# Designing a nanobody against a tail assembly chaperone

Target, a tail assembly chaperone: MNAGKIIKLTDGTTIEAKMNFGTIFYLDQIGGSKLGRRIDKLEKIGKATDSDKMNFAAKLIYAMVRSNGRKVTFDEALQLVPPDPSELLEVVEAYQKEVDKIKKKEESKAQMKAFSSR

Starting nanobody, numbered sequentially: DVQLVESGGGLVQPGGSLRLSCAASGRTSSIVYMGWFRQAPGKEREFVVAISRDGSTKDAVSLEGRFTISRDNAKNTVYLQINSLRPEDTAVYYCASLTKSRVRGYYWSPYYGYWGQGTLVTVSS

Computed backbone of the complex, before any changes:
Amino acid sequence: MNAGKIIKLTDGTTIEAKMNFGTIFYLDQIGGSKLGRRIDKLEKIGKATDSDKMNFAAKLIYAMVRSNGRKVTFDEALQLVPPDPSELLEVVEAYQKEVDKIKKKEESKAQMKAFSSR
Amino acid sequence: DVQLVESGGGLVQPGGSLRLSCAASGRTSSIVYMGWFRQAPGKEREFVVAISRDGSTKDAVSLEGRFTISRDNAKNTVYLQINSLRPEDTAVYYCASLTKSRVRGYYWSPYYGYWGQGTLVTVSS
């Protein structure tokens, strides 16, 4: 029935957490991919902050809102971000699940290609 | 490590047509998707259409069938054909690409994004 996780925004509306070209492009356009890589580096040395992680979740919500067709600025999207950290963690988890699907798909293509060139 | 150069923008009359080009250079074998965004004056940059390496189209913004993406793999170039142009199509059109990411981590993206400098399309009487 549902293809992705439903996320409730502060204005009471909902969006579907889907990973598609639009979400990836919007996230990269707003600096979310760069921020995510920085957080991963800082985690390795114990220096990642909750502020950076919350910033990433906000950028991710922006990207998802835009990819669902809602035309907002980033500042407007910030007002839609759920204030509860547990809800933000669920958004990040939903994103990571979709990222994992992409990685598994790419690994399967590489295995098929290697097998076919034998 | 990927460079994108757009061309083909200009001044056109309503109802006209325009073909934009985006040539990719550098580490082009790692490009998975190429596509187009546009940014009208005073507006946020919006996604228009993208095409994958195998030619499939995903997450396209279809504006009444007036926008068509195509690709020439031999030239590492994508095209955006815009027909029946309207004043509201006036914008800077940006080419974008996604390349495979080798970075691993919890917050990483499977792709890196690269952007061109943009080409201006003005639709005016």

All structures and binding outcomes here are computed, not measured.

## Step 1: p.Tyr107His and p.Ser109Gly

What do smaller side chains do in the binder's CDR3 loop?

Result: Predicted affinity rises, and this becomes the working design. His107 gives up tyrosine's packing around target Ile39 and Phe56, keeps a backbone hydrogen bond to Asp40 and bonds to Gln96. Gly109 adds a backbone bond to Asp40, perhaps because glycine lets the loop settle closer.

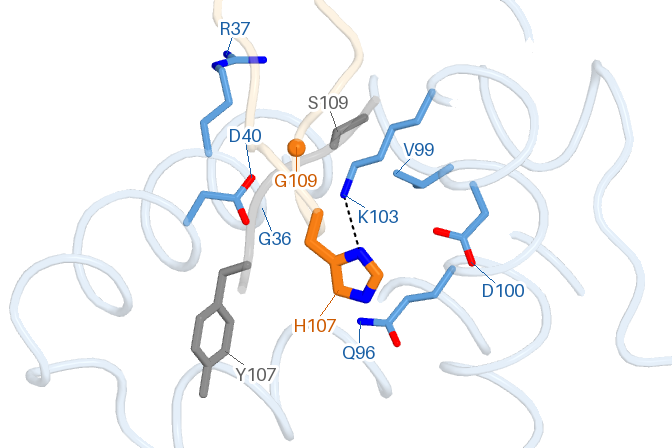
p.Tyr107His and p.Ser109Gly near target Asp40 and Gln96, with old side chains gray, new ones orange and target residues blue. Only one of the repeated predictions is pictured each time, with dashes for its possible hydrogen bonds; the discussion ignores those that don't recur across predictions.

## Step 2: p.Ser52Gly and p.Lys58Arg

Can CDR2 trade serine for glycine and lysine for arginine?

Result: Predicted affinity falls. Both original residues pack against target Phe21. Gly52 has no lasting contact, Arg58 only grazes target Lys18, and the binder shifts.

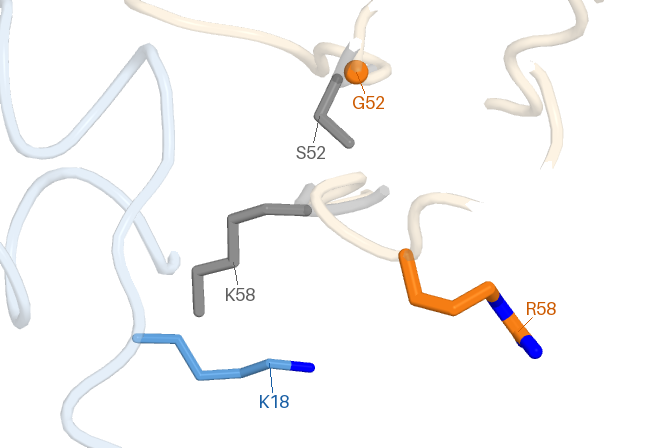
p.Ser52Gly and p.Lys58Arg with target Lys18.

## Step 3: p.His107Leu and p.Tyr112Gln

What if two CDR3 rings become leucine and glutamine?

Result: The model predicts a steep fall in affinity. Leu107 packs against target Ile39, Phe56 and Tyr95 but lacks histidine's bond to Gln96. Gln112 only brushes target Arg37, where tyrosine packed. Either loss could matter.

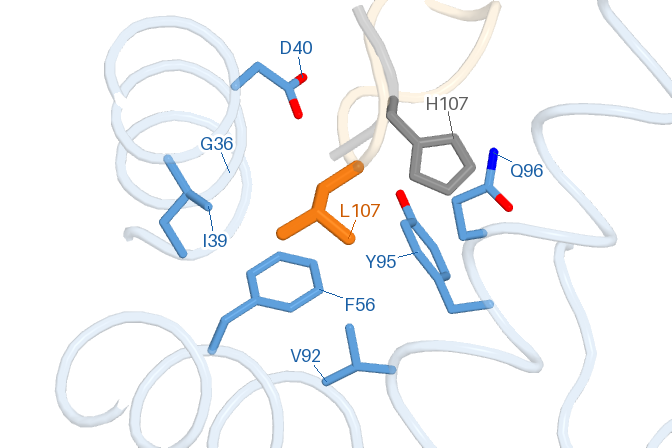
p.His107Leu among target Ile39, Phe56, Tyr95 and Gln96.

## Step 4: p.Leu98Ala and p.Tyr112Glu

How does CDR3 fare with less bulk and an added negative charge?

Result: Affinity is predicted to fall. Ala98 keeps leucine's contact with target Phe25 but loses Ile24 and Asp28. Glu112 still packs on target Arg37 and adds a salt bridge, which evidently does not secure an overall gain.

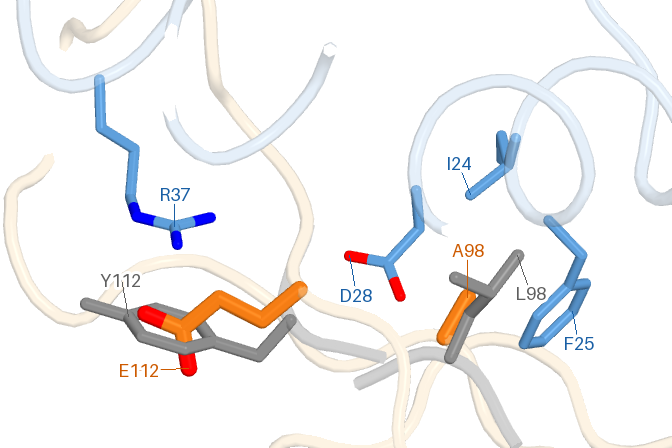
p.Leu98Ala and p.Tyr112Glu near target Ile24, Phe25, Asp28 and Arg37.

## Step 5: p.Tyr33Trp and p.Pro110Arg

What follows from larger side chains in CDR1 and CDR3?

Result: Predicted affinity falls sharply, and the binder cannot be placed reliably. Tyr33 had packed against target Phe21, Ile24 and Phe25 and bonded to Glu98, while Pro110 lay against Val99 and Ile102. These hydrophobic surfaces may not tolerate extra bulk or charge.

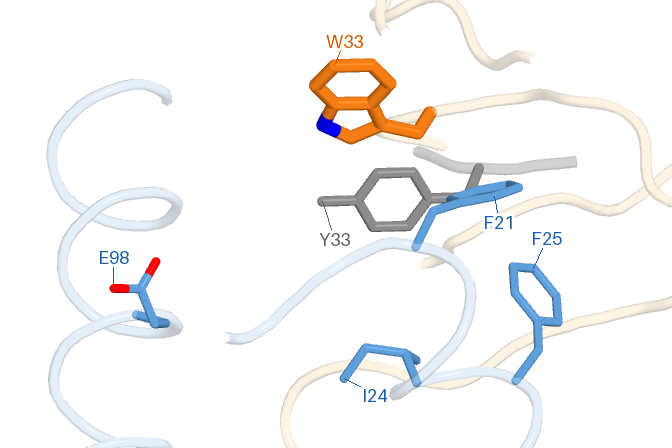
p.Tyr33Trp with target Phe21, Ile24, Phe25 and Glu98.

## Step 6: p.Lys58Tyr and p.Trp108Lys

What if CDR2 gains an aromatic ring while CDR3 loses one?

Result: There is a large fall in predicted affinity, with no dependable pose. The working design's Lys58 touches target Phe21. Its Trp108 fills a pocket formed by target Gly36, Ile39, Asp40, Lys53, Phe56 and Val92, much as Tyr107 did at the start. A charged, flexible lysine probably fills it poorly.

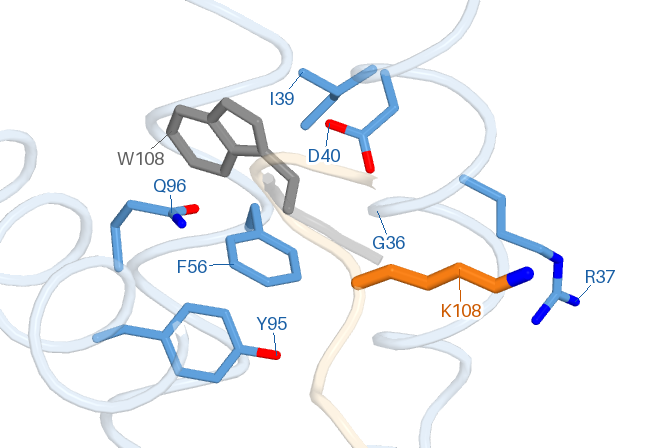
p.Trp108Lys with target Ile39, Asp40, Phe56 and Tyr95.

## Step 7: p.His107Arg and p.Trp108Tyr

How do arginine and tyrosine suit this part of CDR3?

Result: Predicted affinity rises, giving a new working design. Tyr108 retains tryptophan's pocket contacts and backbone bonds to target Asp40 and Tyr95, and also packs against Gln96. Arg107 preserves histidine's bonds to Asp40 and Gln96. The pocket appears to accept either large aromatic, though neither mutation can be credited alone.

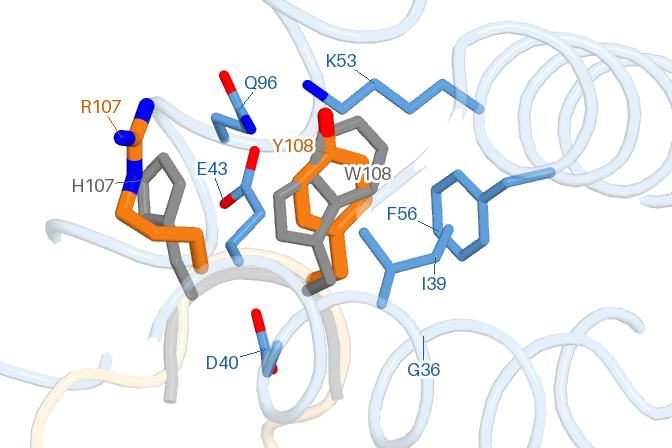
p.His107Arg and p.Trp108Tyr near target Ile39, Asp40, Phe56 and Gln96.

## Step 8: p.Ser52Leu, p.Tyr108His and p.Pro110Ile

What about a smaller ring in the pocket and two branched side chains elsewhere?

Result: Predicted affinity falls a long way as the binder shifts. His108 packs only against target Tyr95, so it may be too small or polar for the pocket. Leu52 loses target Phe21, and Ile110 loses Val99.

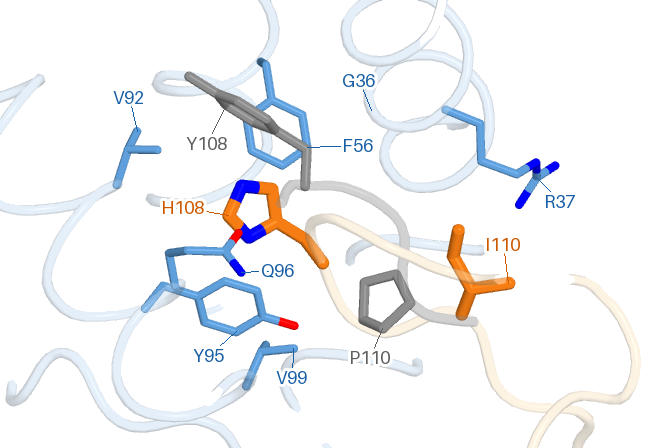
p.Tyr108His and p.Pro110Ile near target Phe56, Tyr95 and Val99.

## Step 9: p.Ile51Leu, p.Ser52Asp and p.Gly105Ile

How does an altered CDR2 combine with a bulkier CDR3?

Result: The prediction is a fall in affinity. Ile105 packs against target Ile102 and Lys103, whereas glycine only skimmed Lys103. However, the pose moves, and neither Leu51 nor Asp52 holds a contact. Aspartate is probably a poor neighbor for target Phe21, which serine touched.

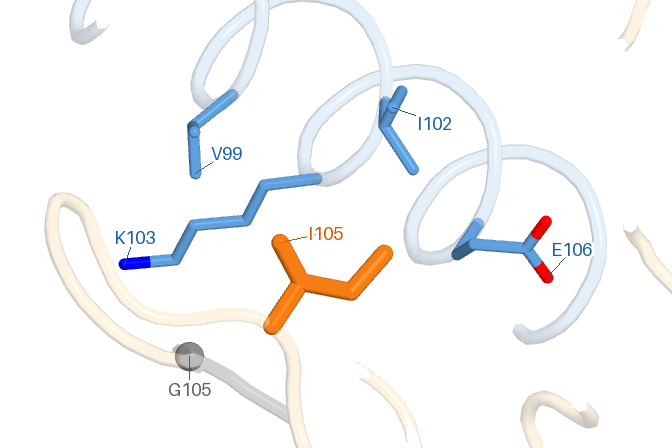
p.Gly105Ile near target Ile102 and Lys103.

## Step 10: p.Tyr108Arg and p.Gly109Arg

What do two more arginines do in CDR3?

Result: Modelled affinity falls steeply, and the binder docks differently. Arg108 is out of the pocket, scarcely reaching target Arg37. Arg109 loses glycine's backbone bond to Asp40 and forms a salt bridge with target Asp28, but lies against the like-charged Arg37.

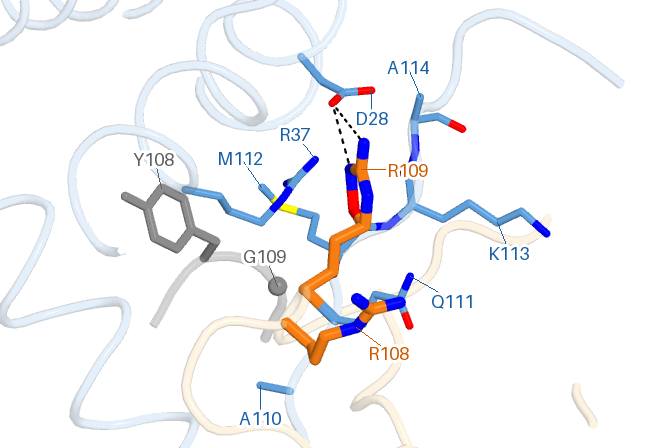
p.Tyr108Arg and p.Gly109Arg with target Asp28 and Arg37.

## Step 11: p.Thr57Lys, p.Gly109Pro and p.Tyr112Ser

What comes of a lysine in CDR2 with proline and serine in CDR3?

Result: A large fall in affinity is predicted, along with a shifted pose. Pro109 touches target Ile24 but loses the Asp40 bond, plausibly because proline is rigid and has no backbone NH. Ser112 lets go of target Arg37. Thr57 had grazed target Phe21, while Lys57 sits near target Lys105, where repulsion is possible.

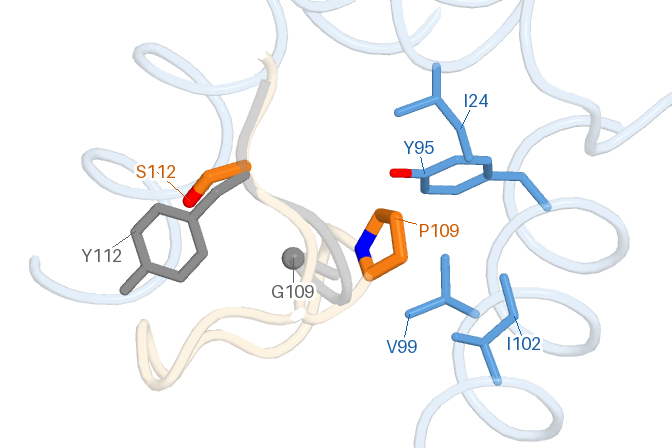
p.Gly109Pro and p.Tyr112Ser with target Ile24, Tyr95, Val99 and Ile102.

## Step 12: p.Ser97Lys and p.Tyr108Ala

What if one CDR3 side chain lengthens and another shrinks?

Result: Predicted affinity falls heavily, and no convincing pose emerges. Ser97 had only slight contact with target Phe25. The likelier cause is Ala108, whose methyl group cannot fill tyrosine's pocket, though Lys97 may contribute.

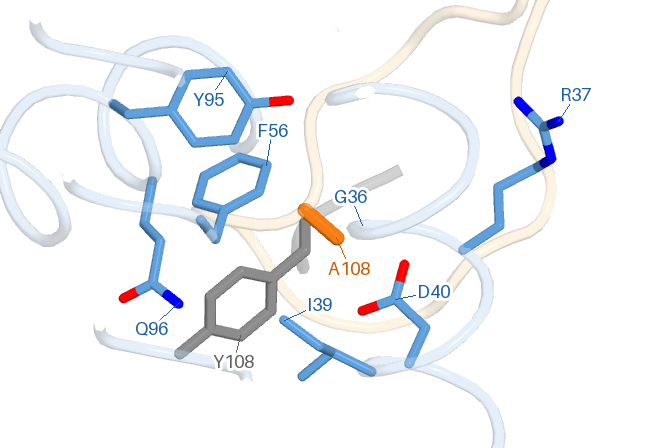
p.Tyr108Ala laid onto the earlier pose, near target Ile39, Asp40 and Phe56.

## Step 13: p.Tyr106Asn and p.Tyr108Asn

Can asparagine stand in for two CDR3 tyrosines?

Result: Computed affinity falls sharply, leaving the pose uncertain. Tyr106 had packed against target Val99 and Lys103, and Tyr108 had occupied the pocket. Small polar amides presumably cannot replace that much ring surface.

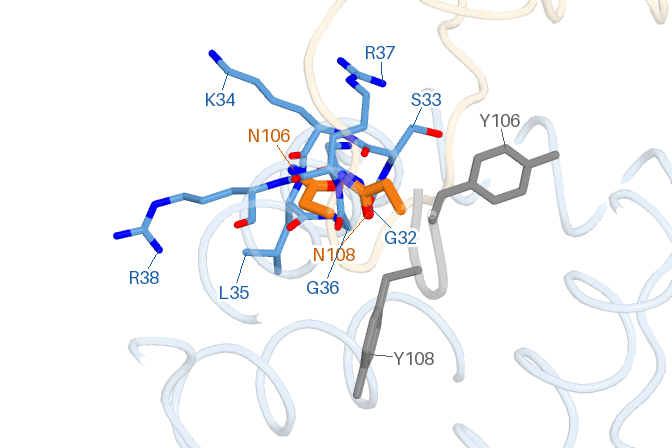
p.Tyr106Asn and p.Tyr108Asn laid onto the earlier pose, with target Gly31 through Arg38.

## Step 14: p.Leu98Ala, p.Lys100Leu and p.Tyr111Phe

How does CDR3 respond to losing some bulk, a charge and a hydroxyl?

Result: Predicted affinity rises, and all three mutations enter the working design. Leu100 keeps lysine's contact with target Glu106 and adds Lys103, perhaps easier without a positive charge. Phe111 loses target Ile102 but retains Ile24 and a backbone bond to Arg37. Ala98 again touches only target Phe25, while binder Arg53 gains a salt bridge to Glu106. Ala98 also appeared in step 4, so its own effect is unclear.

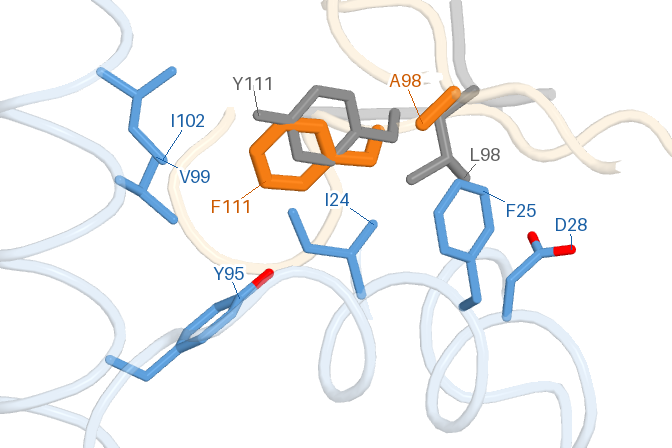
p.Leu98Ala and p.Tyr111Phe near target Ile24, Phe25 and Ile102.

## Step 15: p.Val32Ile, p.Arg104Thr and p.Phe111His

What happens when CDR1 gains a carbon and CDR3 takes threonine and histidine?

Result: Affinity is predicted to fall far. Ile32 loosens valine's contact with target Glu106, and position 104 stays marginal. His111 keeps phenylalanine's contacts, although its polar ring may suit target Ile24 less. Binder Tyr33 also loses target Phe25, but the contacts do not fully explain so large a fall.

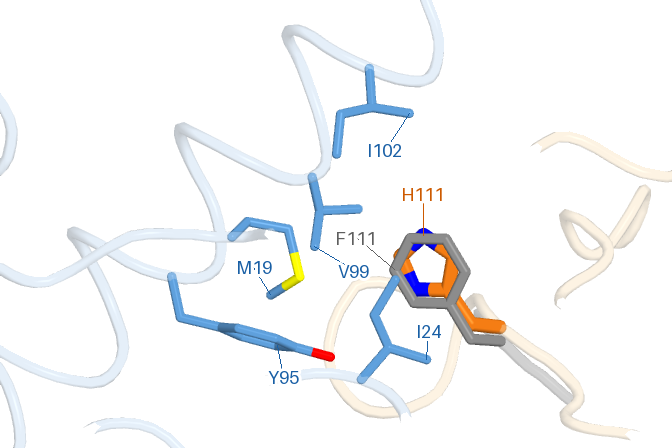
p.Phe111His near target Ile24, Tyr95, Val99 and Ile102.

## Step 16: p.Ser52Val and p.Ala98Leu

What if valine enters CDR2 and leucine returns to CDR3?

Result: Predicted affinity falls. Val52 touches target Phe21 as serine did, and Leu98 regains target Ile24. Framework Trp115 loses target Phe25, which might reflect crowding, but the responsible mutation is uncertain.

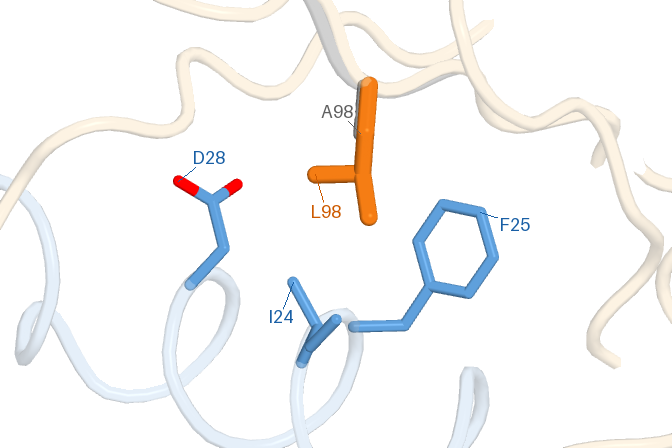
p.Ala98Leu near target Ile24, Phe25 and Asp28.

## What this target wants from a binder

The best design comes from step 14, with a confidently modelled interface and predicted affinity far above the start. It carries p.Leu98Ala, p.Lys100Leu, p.Tyr107Arg, p.Trp108Tyr, p.Ser109Gly and p.Tyr111Phe.

Final sequence: DVQLVESGGGLVQPGGSLRLSCAASGRTSSIVYMGWFRQAPGKEREFVVAISRDGSTKDAVSLEGRFTISRDNAKNTVYLQINSLRPEDTAVYYCASATLSRVRGYRYGPFYGYWGQGTLVTVSS

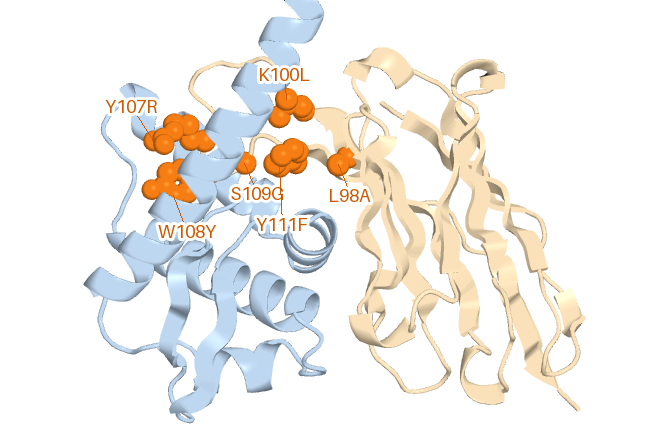
The final complex, with the target pale blue, the binder pale orange and side chains that differ from the start as orange spheres.

The predictions favor a large aromatic, tyrosine or tryptophan, at binder position 108, in the pocket around target Ile39, Phe56 and Val92. Beside it, they favor glycine at 109, whose backbone bonds to target Arg37 and Asp40, and a polar residue at 107, where arginine ends up paired with target Asp100.

Target Phe21, Ile24, Phe25 and Tyr26 form a second hydrophobic surface, covered by binder Tyr33, Phe37, Phe47, Phe111 and Trp115, with small residues at 52 and 98. Binder Leu100, Tyr106, Pro110 and Tyr112 add packing. Around the edges, binder Glu44, Glu46, Arg53 and Asp54 pair with target Arg66, Lys71, Glu106 and Lys105, respectively.

The predictions argue against small or charged residues at binder position 108, like charges near target Arg37 or Lys105, and replacing binder Ser52, Gly109, Pro110 or Tyr112. Every step combines mutations, so these preferences remain inferences.